Reading a nanobody interface with an acyl carrier protein

The starting design is a nanobody modelled with all three of its CDR loops against a largely helical surface of an acyl carrier protein from Pseudomonas.

Target sequence: MNLSRDDIATLWKKHLHVEIVTDQDNFFELGGDSIQVLHLVYELSAQYSTGMDVRLFFSNPTPAGLLAATTHSH

Starting nanobody: QVQLQESGGGLVQPGGSLRLSCAASGDVSSILFIGWYRQSPGKQRELVATILSSGSTSHVYSVKGRFTISRENAKNAWYLQMNSLKPEDTGVYYCHALLTSLELSWGQGTQVTVSS

In silico complex, binder last:
Amino acid sequence: MNLSRDDIATLWKKHLHVEIVTDQDNFFELGGDSIQVLHLVYELSAQYSTGMDVRLFFSNPTPAGLLAATTHSH
Amino acid sequence: QVQLQESGGGLVQPGGSLRLSCAASGDVSSILFIGWYRQSPGKQRELVATILSSGSTSHVYSVKGRFTISRENAKNAWYLQMNSLKPEDTGVYYCHALLTSLELSWGQGTQVTVSS
């Protein structure tokens, strides 16, 4: 299952309660925390059938970084 | 597993400063995220500041410019410098970690009381 950029923007909006998302919006600067990361991992698995490379995500915790962390992880 | 221990809390007058410390032991190399949370009486626990393993930091609006999270790698320790303290900053402050295993770890908390 391929995660699209629009899917990622939806995830940011949903979990961070923001209306506009850019590829460089930092998850934690927008108010994300550890619990929201766990919810994100769960939703990626349950709704999109994909895993997340957690270390890779934390090195660049943006929509672009999430795309990289999910396409790298199989 | 990681164990977290907070210290540095206490009673301080409005306008004063405190420095909280969080010491980690165990598998500290697995820590991805350190956060400081606080809980005031009658309120929900709330995030205050975060620092990632990359060194990137963020702070919630109510403490920006007054609180600074930092890290000392040589001691496996993280700090929350709290300046210009207000009575509304009163609460129990918790250190929190997210590990690469996706396990969460919490300290026992340290009390901060800001009162005239």

Residues are numbered sequentially along each chain, with no antibody numbering scheme. In CDR1, binder L32 rests on target V54, R55 and F58, while binder F33 meets target F28, D33, S34 and F58. CDR2 lies against target F28, E29 and F58. CDR3 reaches the target helix carrying S34, V37, L38 and V41, and framework Y37 of the binder hydrogen-bonds to target D33.

Structures and outcomes alike come from computer prediction, and none has been confirmed by experiment. Each round makes one or more swaps in the binder and compares the result with the parent, the best design so far.

1. What does F33G+T100F do, when binder F33 lies against target F28, D33, S34 and F58, and CDR3's T100 touches target R55? The variant ranks far worse, and the parent stays. No dependable pose emerges. Glycine leaves nothing where a ring made broad contact, and phenylalanine may crowd position 100, but the two effects cannot be separated.

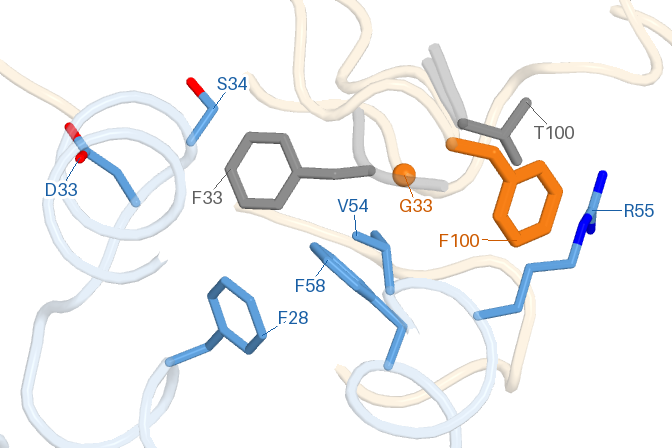
F33G+T100F is laid onto the parent's pose near target F28, D33, S34, R55 and F58, with old side chains gray, new ones orange and target residues blue. Each close-up shows one of several predicted models, with close polar atoms joined by dashes; the discussion ignores those that don't recur across predictions.

2. How about F33Y, which adds a hydroxyl to the ring facing target F28, D33, S34 and F58? This ranks better and becomes the parent. Tyrosine keeps those neighbors and hydrogen-bonds to the backbone of target S34. It probably suits a spot that is part aromatic and part polar, since it offers something to both.

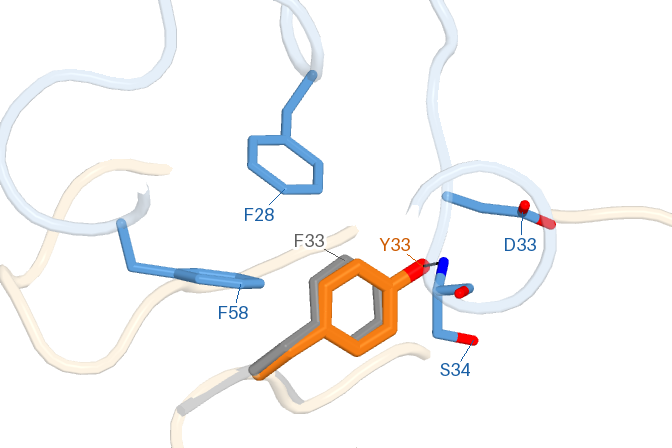
F33Y is shown with target F28, D33, S34 and F58.

3. In CDR3, H96 both presses against target S34 and hydrogen-bonds to it, so what follows from H96F? The design ranks far worse and is dropped. It cannot be placed on the target with confidence. Phenylalanine lacks histidine's ring nitrogens, so it likely leaves the serine without a partner while taking up more room.

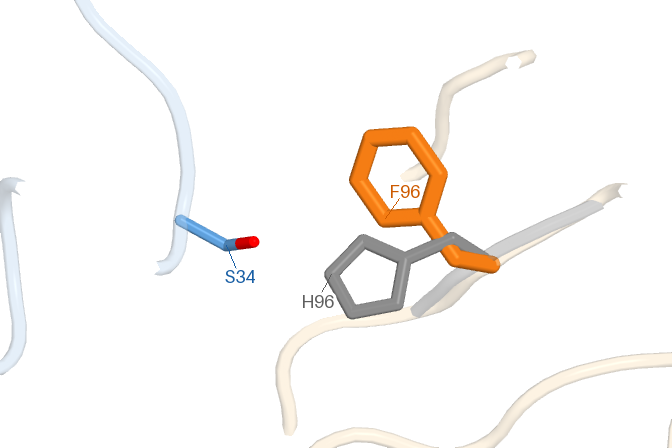
H96F is laid onto the parent's pose beside target S34.

4. What happens with Y33N, given that the tyrosine contacts target F28, D33, S34 and F58 and bonds to the S34 backbone? It ranks far worse, so tyrosine stays. The prediction settles on no reliable pose. Asparagine can form hydrogen bonds, but it is probably too short and polar to cover the target's phenylalanines.

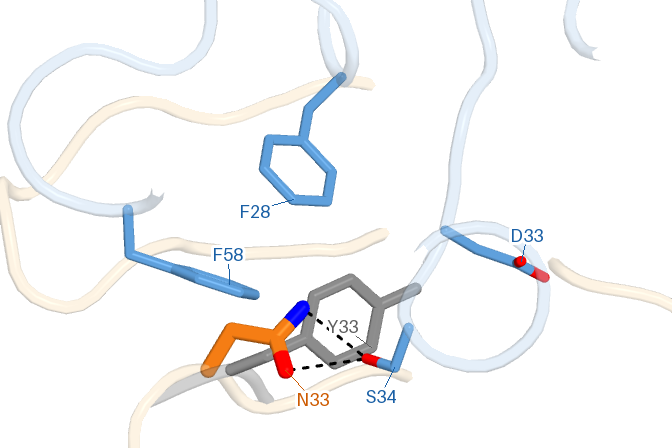
Y33N is shown with target F28, D33, S34 and F58.

5. CDR3's L98 nestles among target S34, V37 and F58, so how does L98A fare? Worse than the parent, which keeps its leucine. Alanine only grazes target S34, and binder H96 loses its close packing on that serine. A lone methyl group seems unable to fill the space between target V37 and F58.

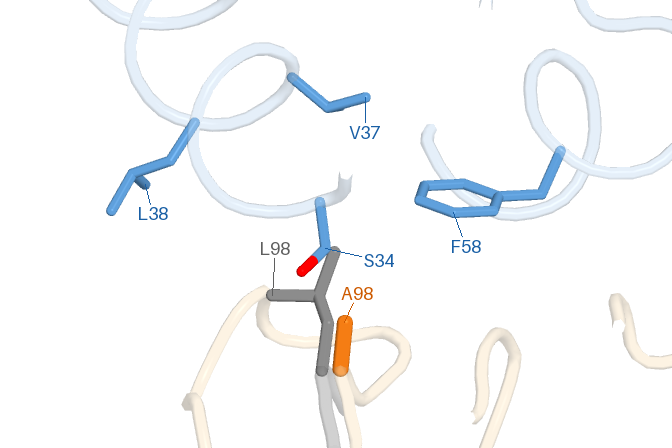
L98A is shown with target S34, V37, L38 and F58.

6. What if Y33K puts a positive charge where the tyrosine meets target F28, S34, F58 and the acidic D33? The result ranks far worse and is discarded. No convincing complex forms in the prediction. Lysine could in principle pair with the aspartate, but a thin, flexible chain appears to be no substitute for a flat ring.

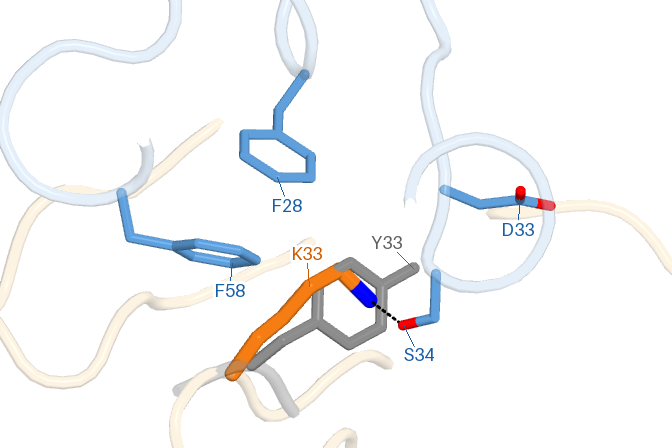
Y33K is shown with target F28, D33, S34 and F58.

7. CDR2's L52 leans on target F28 and F58, so what comes of moving its branch point with L52I? The design ranks better, and I52 joins Y33 in the parent. Isoleucine holds both rings and also touches P61 in a target loop, while binder H96 stops packing against target S34. Its shape may fit this hydrophobic patch more snugly, though the contacts alone do not settle why.

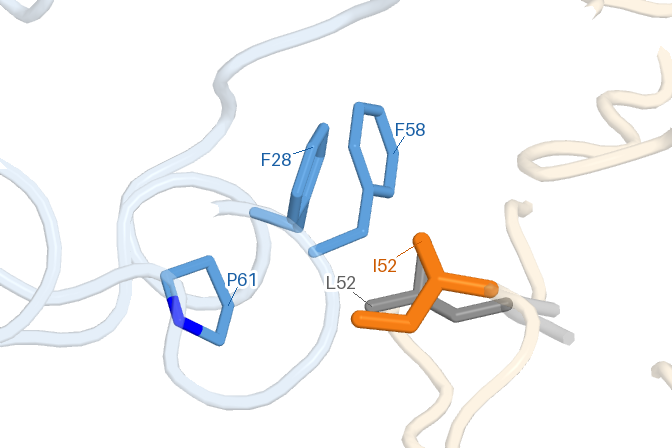
L52I is shown with target F28, F58 and P61.

8. In this parent, Y33 still meets target F28, D33, S34 and F58, though its backbone hydrogen bond no longer shows, so what does Y33I do? It ranks far worse and is set aside. Isoleucine touches target F28, S34 and F58 but misses D33. Binder L98 trades target F58 for L38, and binder H96 packs on target S34 again. Hydrophobicity alone seems insufficient here, and the ring may also help position CDR3.

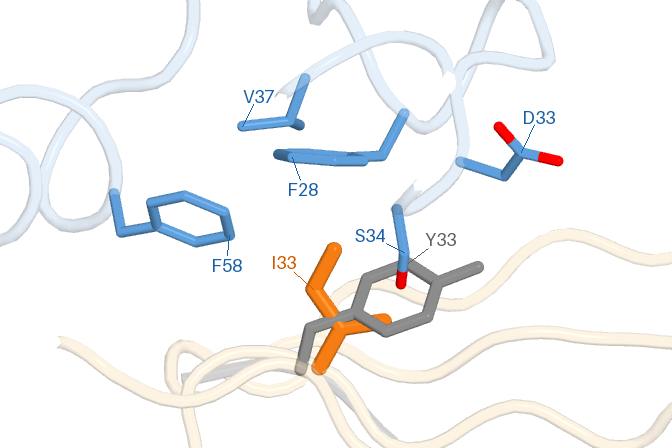
Y33I is shown with target F28, D33, S34, V37 and F58.

9. S54 in CDR2 only brushes target F58, so how does S54L compare? It ranks worse, leaving serine in place. Leucine does pack against target F58 and S59. Binder Y61 also gains target F28 and E29, and binder L98 gains target L38, but binder S58 loses a hydrogen bond it has in the parent to the target F28 backbone. The added bulk may nudge the nanobody into a less favorable position despite the new contacts.

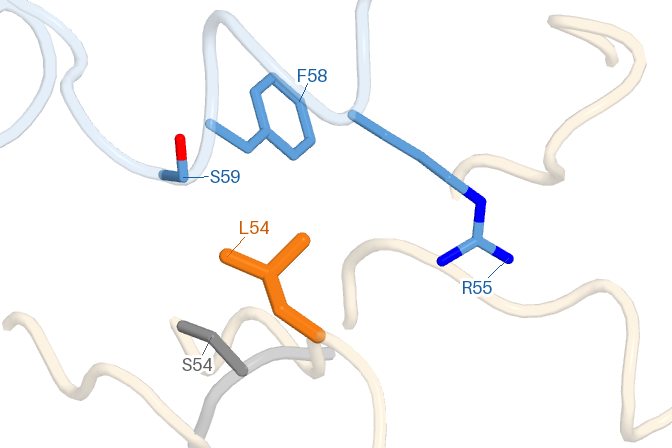
S54L is shown with target R55, F58 and S59, with the parent laid onto the new pose.

10. What about S58A, which removes the CDR2 hydroxyl that bonds to the backbone of target F28? The ranking is essentially unchanged, and the parent is kept. Alanine sits lightly by target F28 and E29, and binder L32 picks up target R55. The hydrogen bond appears to contribute little, so its loss is unlikely to explain round 9 by itself.

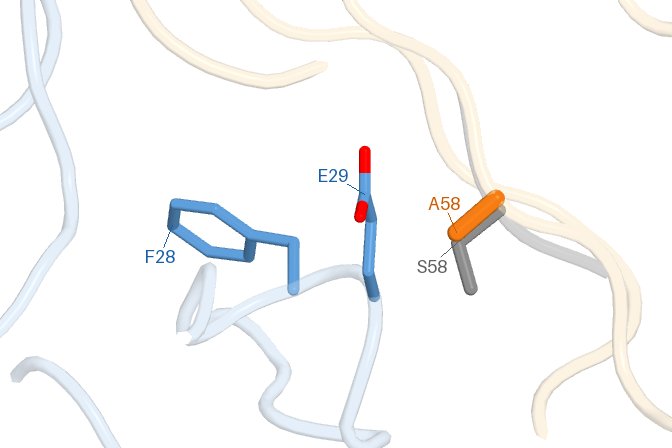
S58A is shown with target F28 and E29.

11. How does Y33H fare, setting a different ring against the tyrosine's partners, target F28, D33, S34 and F58? It ranks far worse, and Y33 remains. The pose becomes uncertain. Histidine is aromatic but smaller and more polar, which suggests that this site needs the broad nonpolar face shared by phenylalanine and tyrosine.

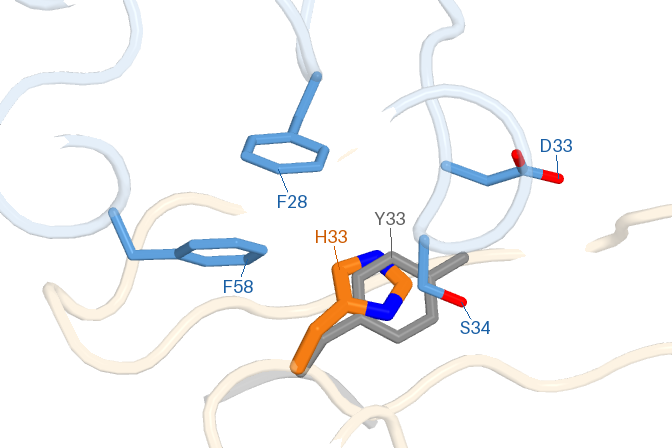
Y33H is shown with target F28, D33, S34 and F58.

12. In CDR1, S30 just skims target R55 and L32 rests on target V54 and F58, so what do the charges of S30E+L32R bring? The pair ranks better, and both swaps are carried forward. Binder E30 forms a salt bridge with target R55. Binder R32 keeps target F58, gives up V54, and brings its positive charge close to that of R55. The salt bridge may outweigh this repulsion, but neither swap is tested alone, so the credit belongs to the pair.

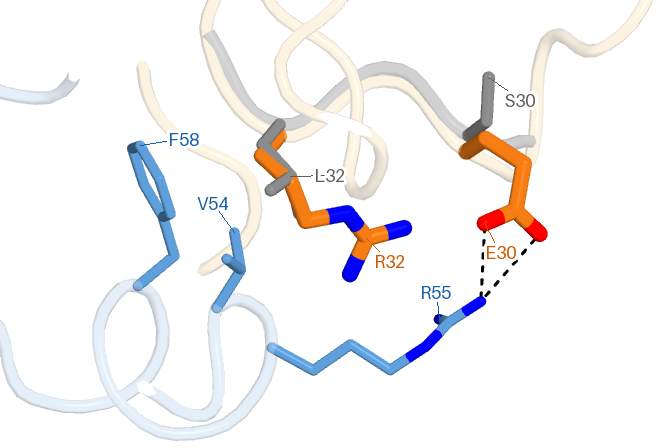
S30E+L32R is shown with target V54, R55 and F58.

13. What is the effect of I52L+T100S, with binder I52 on target F28, F58 and P61 and binder T100 on target R55? This combination ranks worse and is not kept. Leucine and serine touch the same residues as their predecessors, so the contacts do not explain the drop. It agrees with round 7's preference for isoleucine, although T100S may contribute. Since leucine also reaches target P61 here, that contact is probably not what sets isoleucine apart.

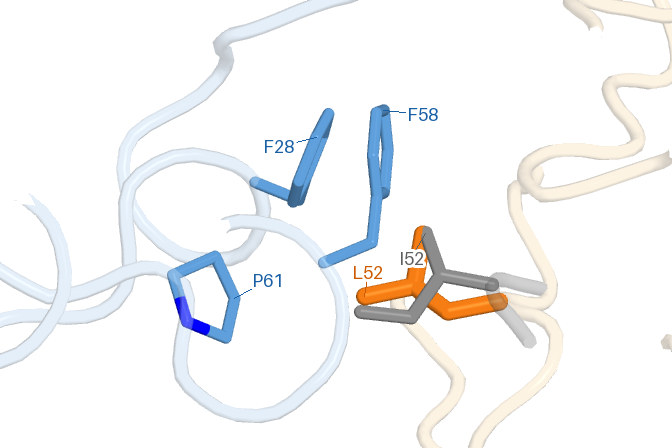
I52L is shown with target F28, F58 and P61.

14. Where does Y33I+L104G land, replacing both the ring on target F28, D33, S34 and F58 and the CDR3 leucine on target L38? It ranks far worse than the parent, which stands. Isoleucine misses target S34 this time, and glycine makes no lasting contact. Binder L98 loses target F58, while framework L47 gains target D33. Y33I alone is already very costly in round 8, so this says little about L104.

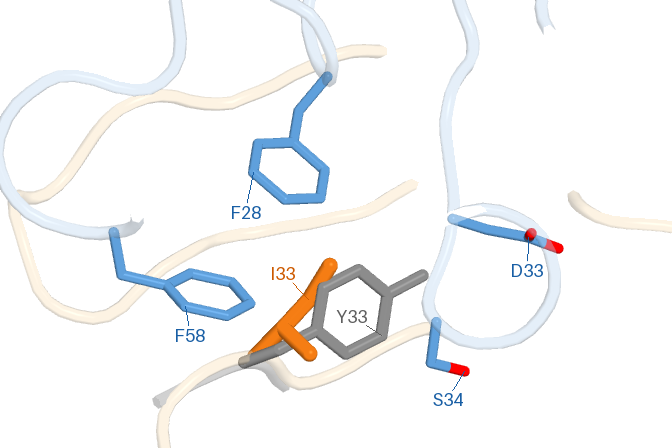
Y33I is shown with target F28, D33, S34 and F58.

15. CDR2's S53 and S54 both graze target F58, and S54 also skims target S59, so what does S53E+S54W change? The variant ranks far worse, and both serines stay. Glutamate finds no stable partner, tryptophan lies on target F58 and S59, and binder H96 regains its packing on target S34. As in round 9, a larger residue at 54 adds contact without a better ranking. Bulk may be unwelcome there, though the unpaired charge could also matter.

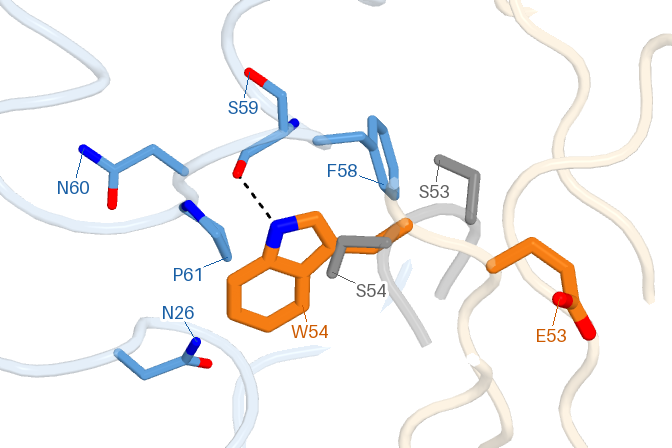
S53E+S54W is shown with target N26, F58, S59, N60 and P61.

16. What happens when Y33S+L98A shortens both the tyrosine on target F28, D33, S34 and F58 and the leucine on target S34, V37 and F58? The design ranks far worse and goes no further. Its placement on the target is unreliable. The two original side chains share target S34 and F58, so trimming both probably hollows out the middle of the interface.

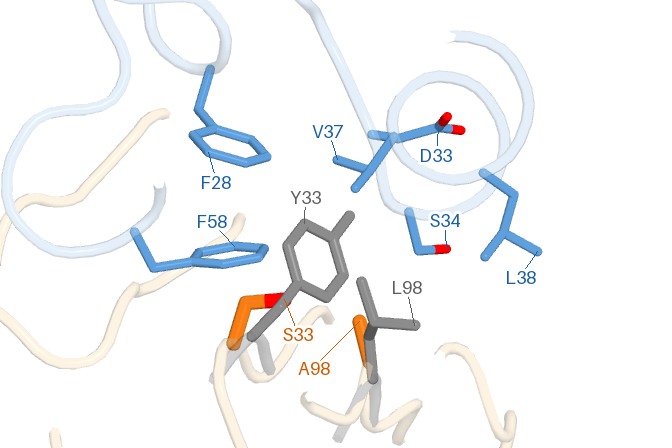
Y33S+L98A is laid onto the parent's pose near target F28, D33, S34, V37, L38 and F58.

17. In CDR3, L102 sits on target L38, V41 and V54 and L104 on target L38, so how does L102F+L104F turn out? Far worse in the ranking, and the parent keeps both leucines. No well-defined pose is found. The swaps preserve hydrophobicity, but rigid rings may be too large for this aliphatic surface. Either one, or both, could be responsible.

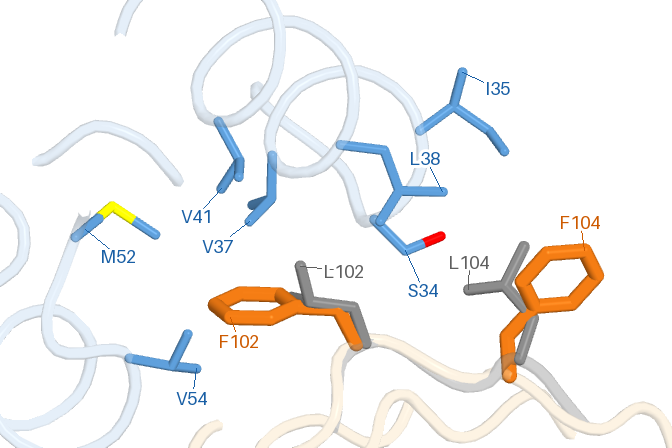
L102F+L104F is laid onto the parent's pose near target S34, V37, L38, V41 and V54.

18. What does Y33T do, placing a small, branched side chain with a hydroxyl where tyrosine meets target F28, D33, S34 and F58? It ranks far worse, leaving the parent unchanged. The prediction offers no trustworthy pose. A hydroxyl seems to help at this position only when a full-sized aromatic ring carries it.

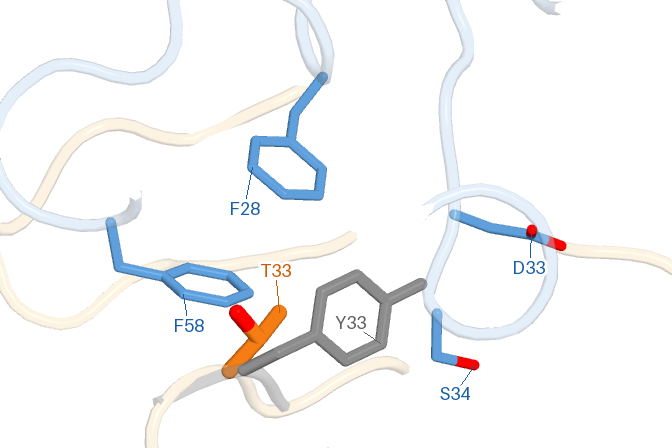
Y33T is shown with target F28, D33, S34 and F58.

The best design overall comes from round 12 and carries S30E+L32R+F33Y+L52I. It ranks far better than the start, and its predicted interface is moderately confident.

Final nanobody: QVQLQESGGGLVQPGGSLRLSCAASGDVSEIRYIGWYRQSPGKQRELVATIISSGSTSHVYSVKGRFTISRENAKNAWYLQMNSLKPEDTGVYYCHALLTSLELSWGQGTQVTVSS

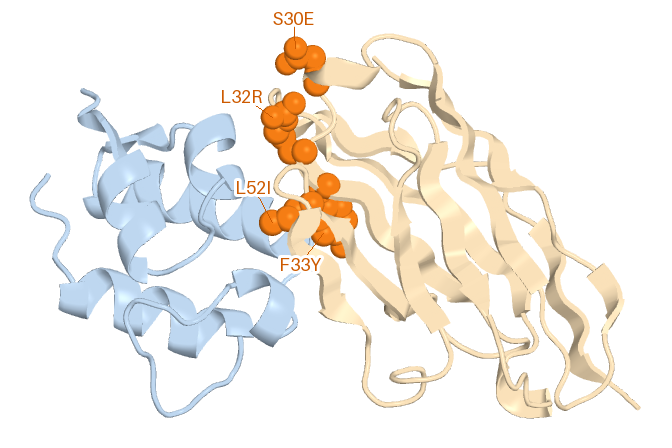
The whole final complex shows the target in pale blue and the binder in pale orange, with side chains that differ from the start as orange spheres.

What does this target want from a binder? The predictions favor, above all, a six-membered aromatic ring at binder position 33, against target F28, D33, S34 and F58, with tyrosine ahead of phenylalanine. Around it they favor medium-sized hydrophobic side chains: isoleucine at 52 on target F28, F58 and P61, and leucine at 98 between target V37 and F58. Histidine at 96 supplies a polar partner for target S34. Near target R55, binder E30 and R32 are favored as a pair, with the glutamate making a salt bridge. Binder position 58 accepts serine or alanine.

The predictions argue against smaller, aliphatic or charged residues at binder position 33, phenylalanine at 96 and alanine at 98. They also suggest keeping 54 small and retaining the leucines at 102 and 104, by target L38, rather than enlarging both to phenylalanine. Throughout, they favor side chains matched in shape and polarity to their site over those that simply touch more of the target.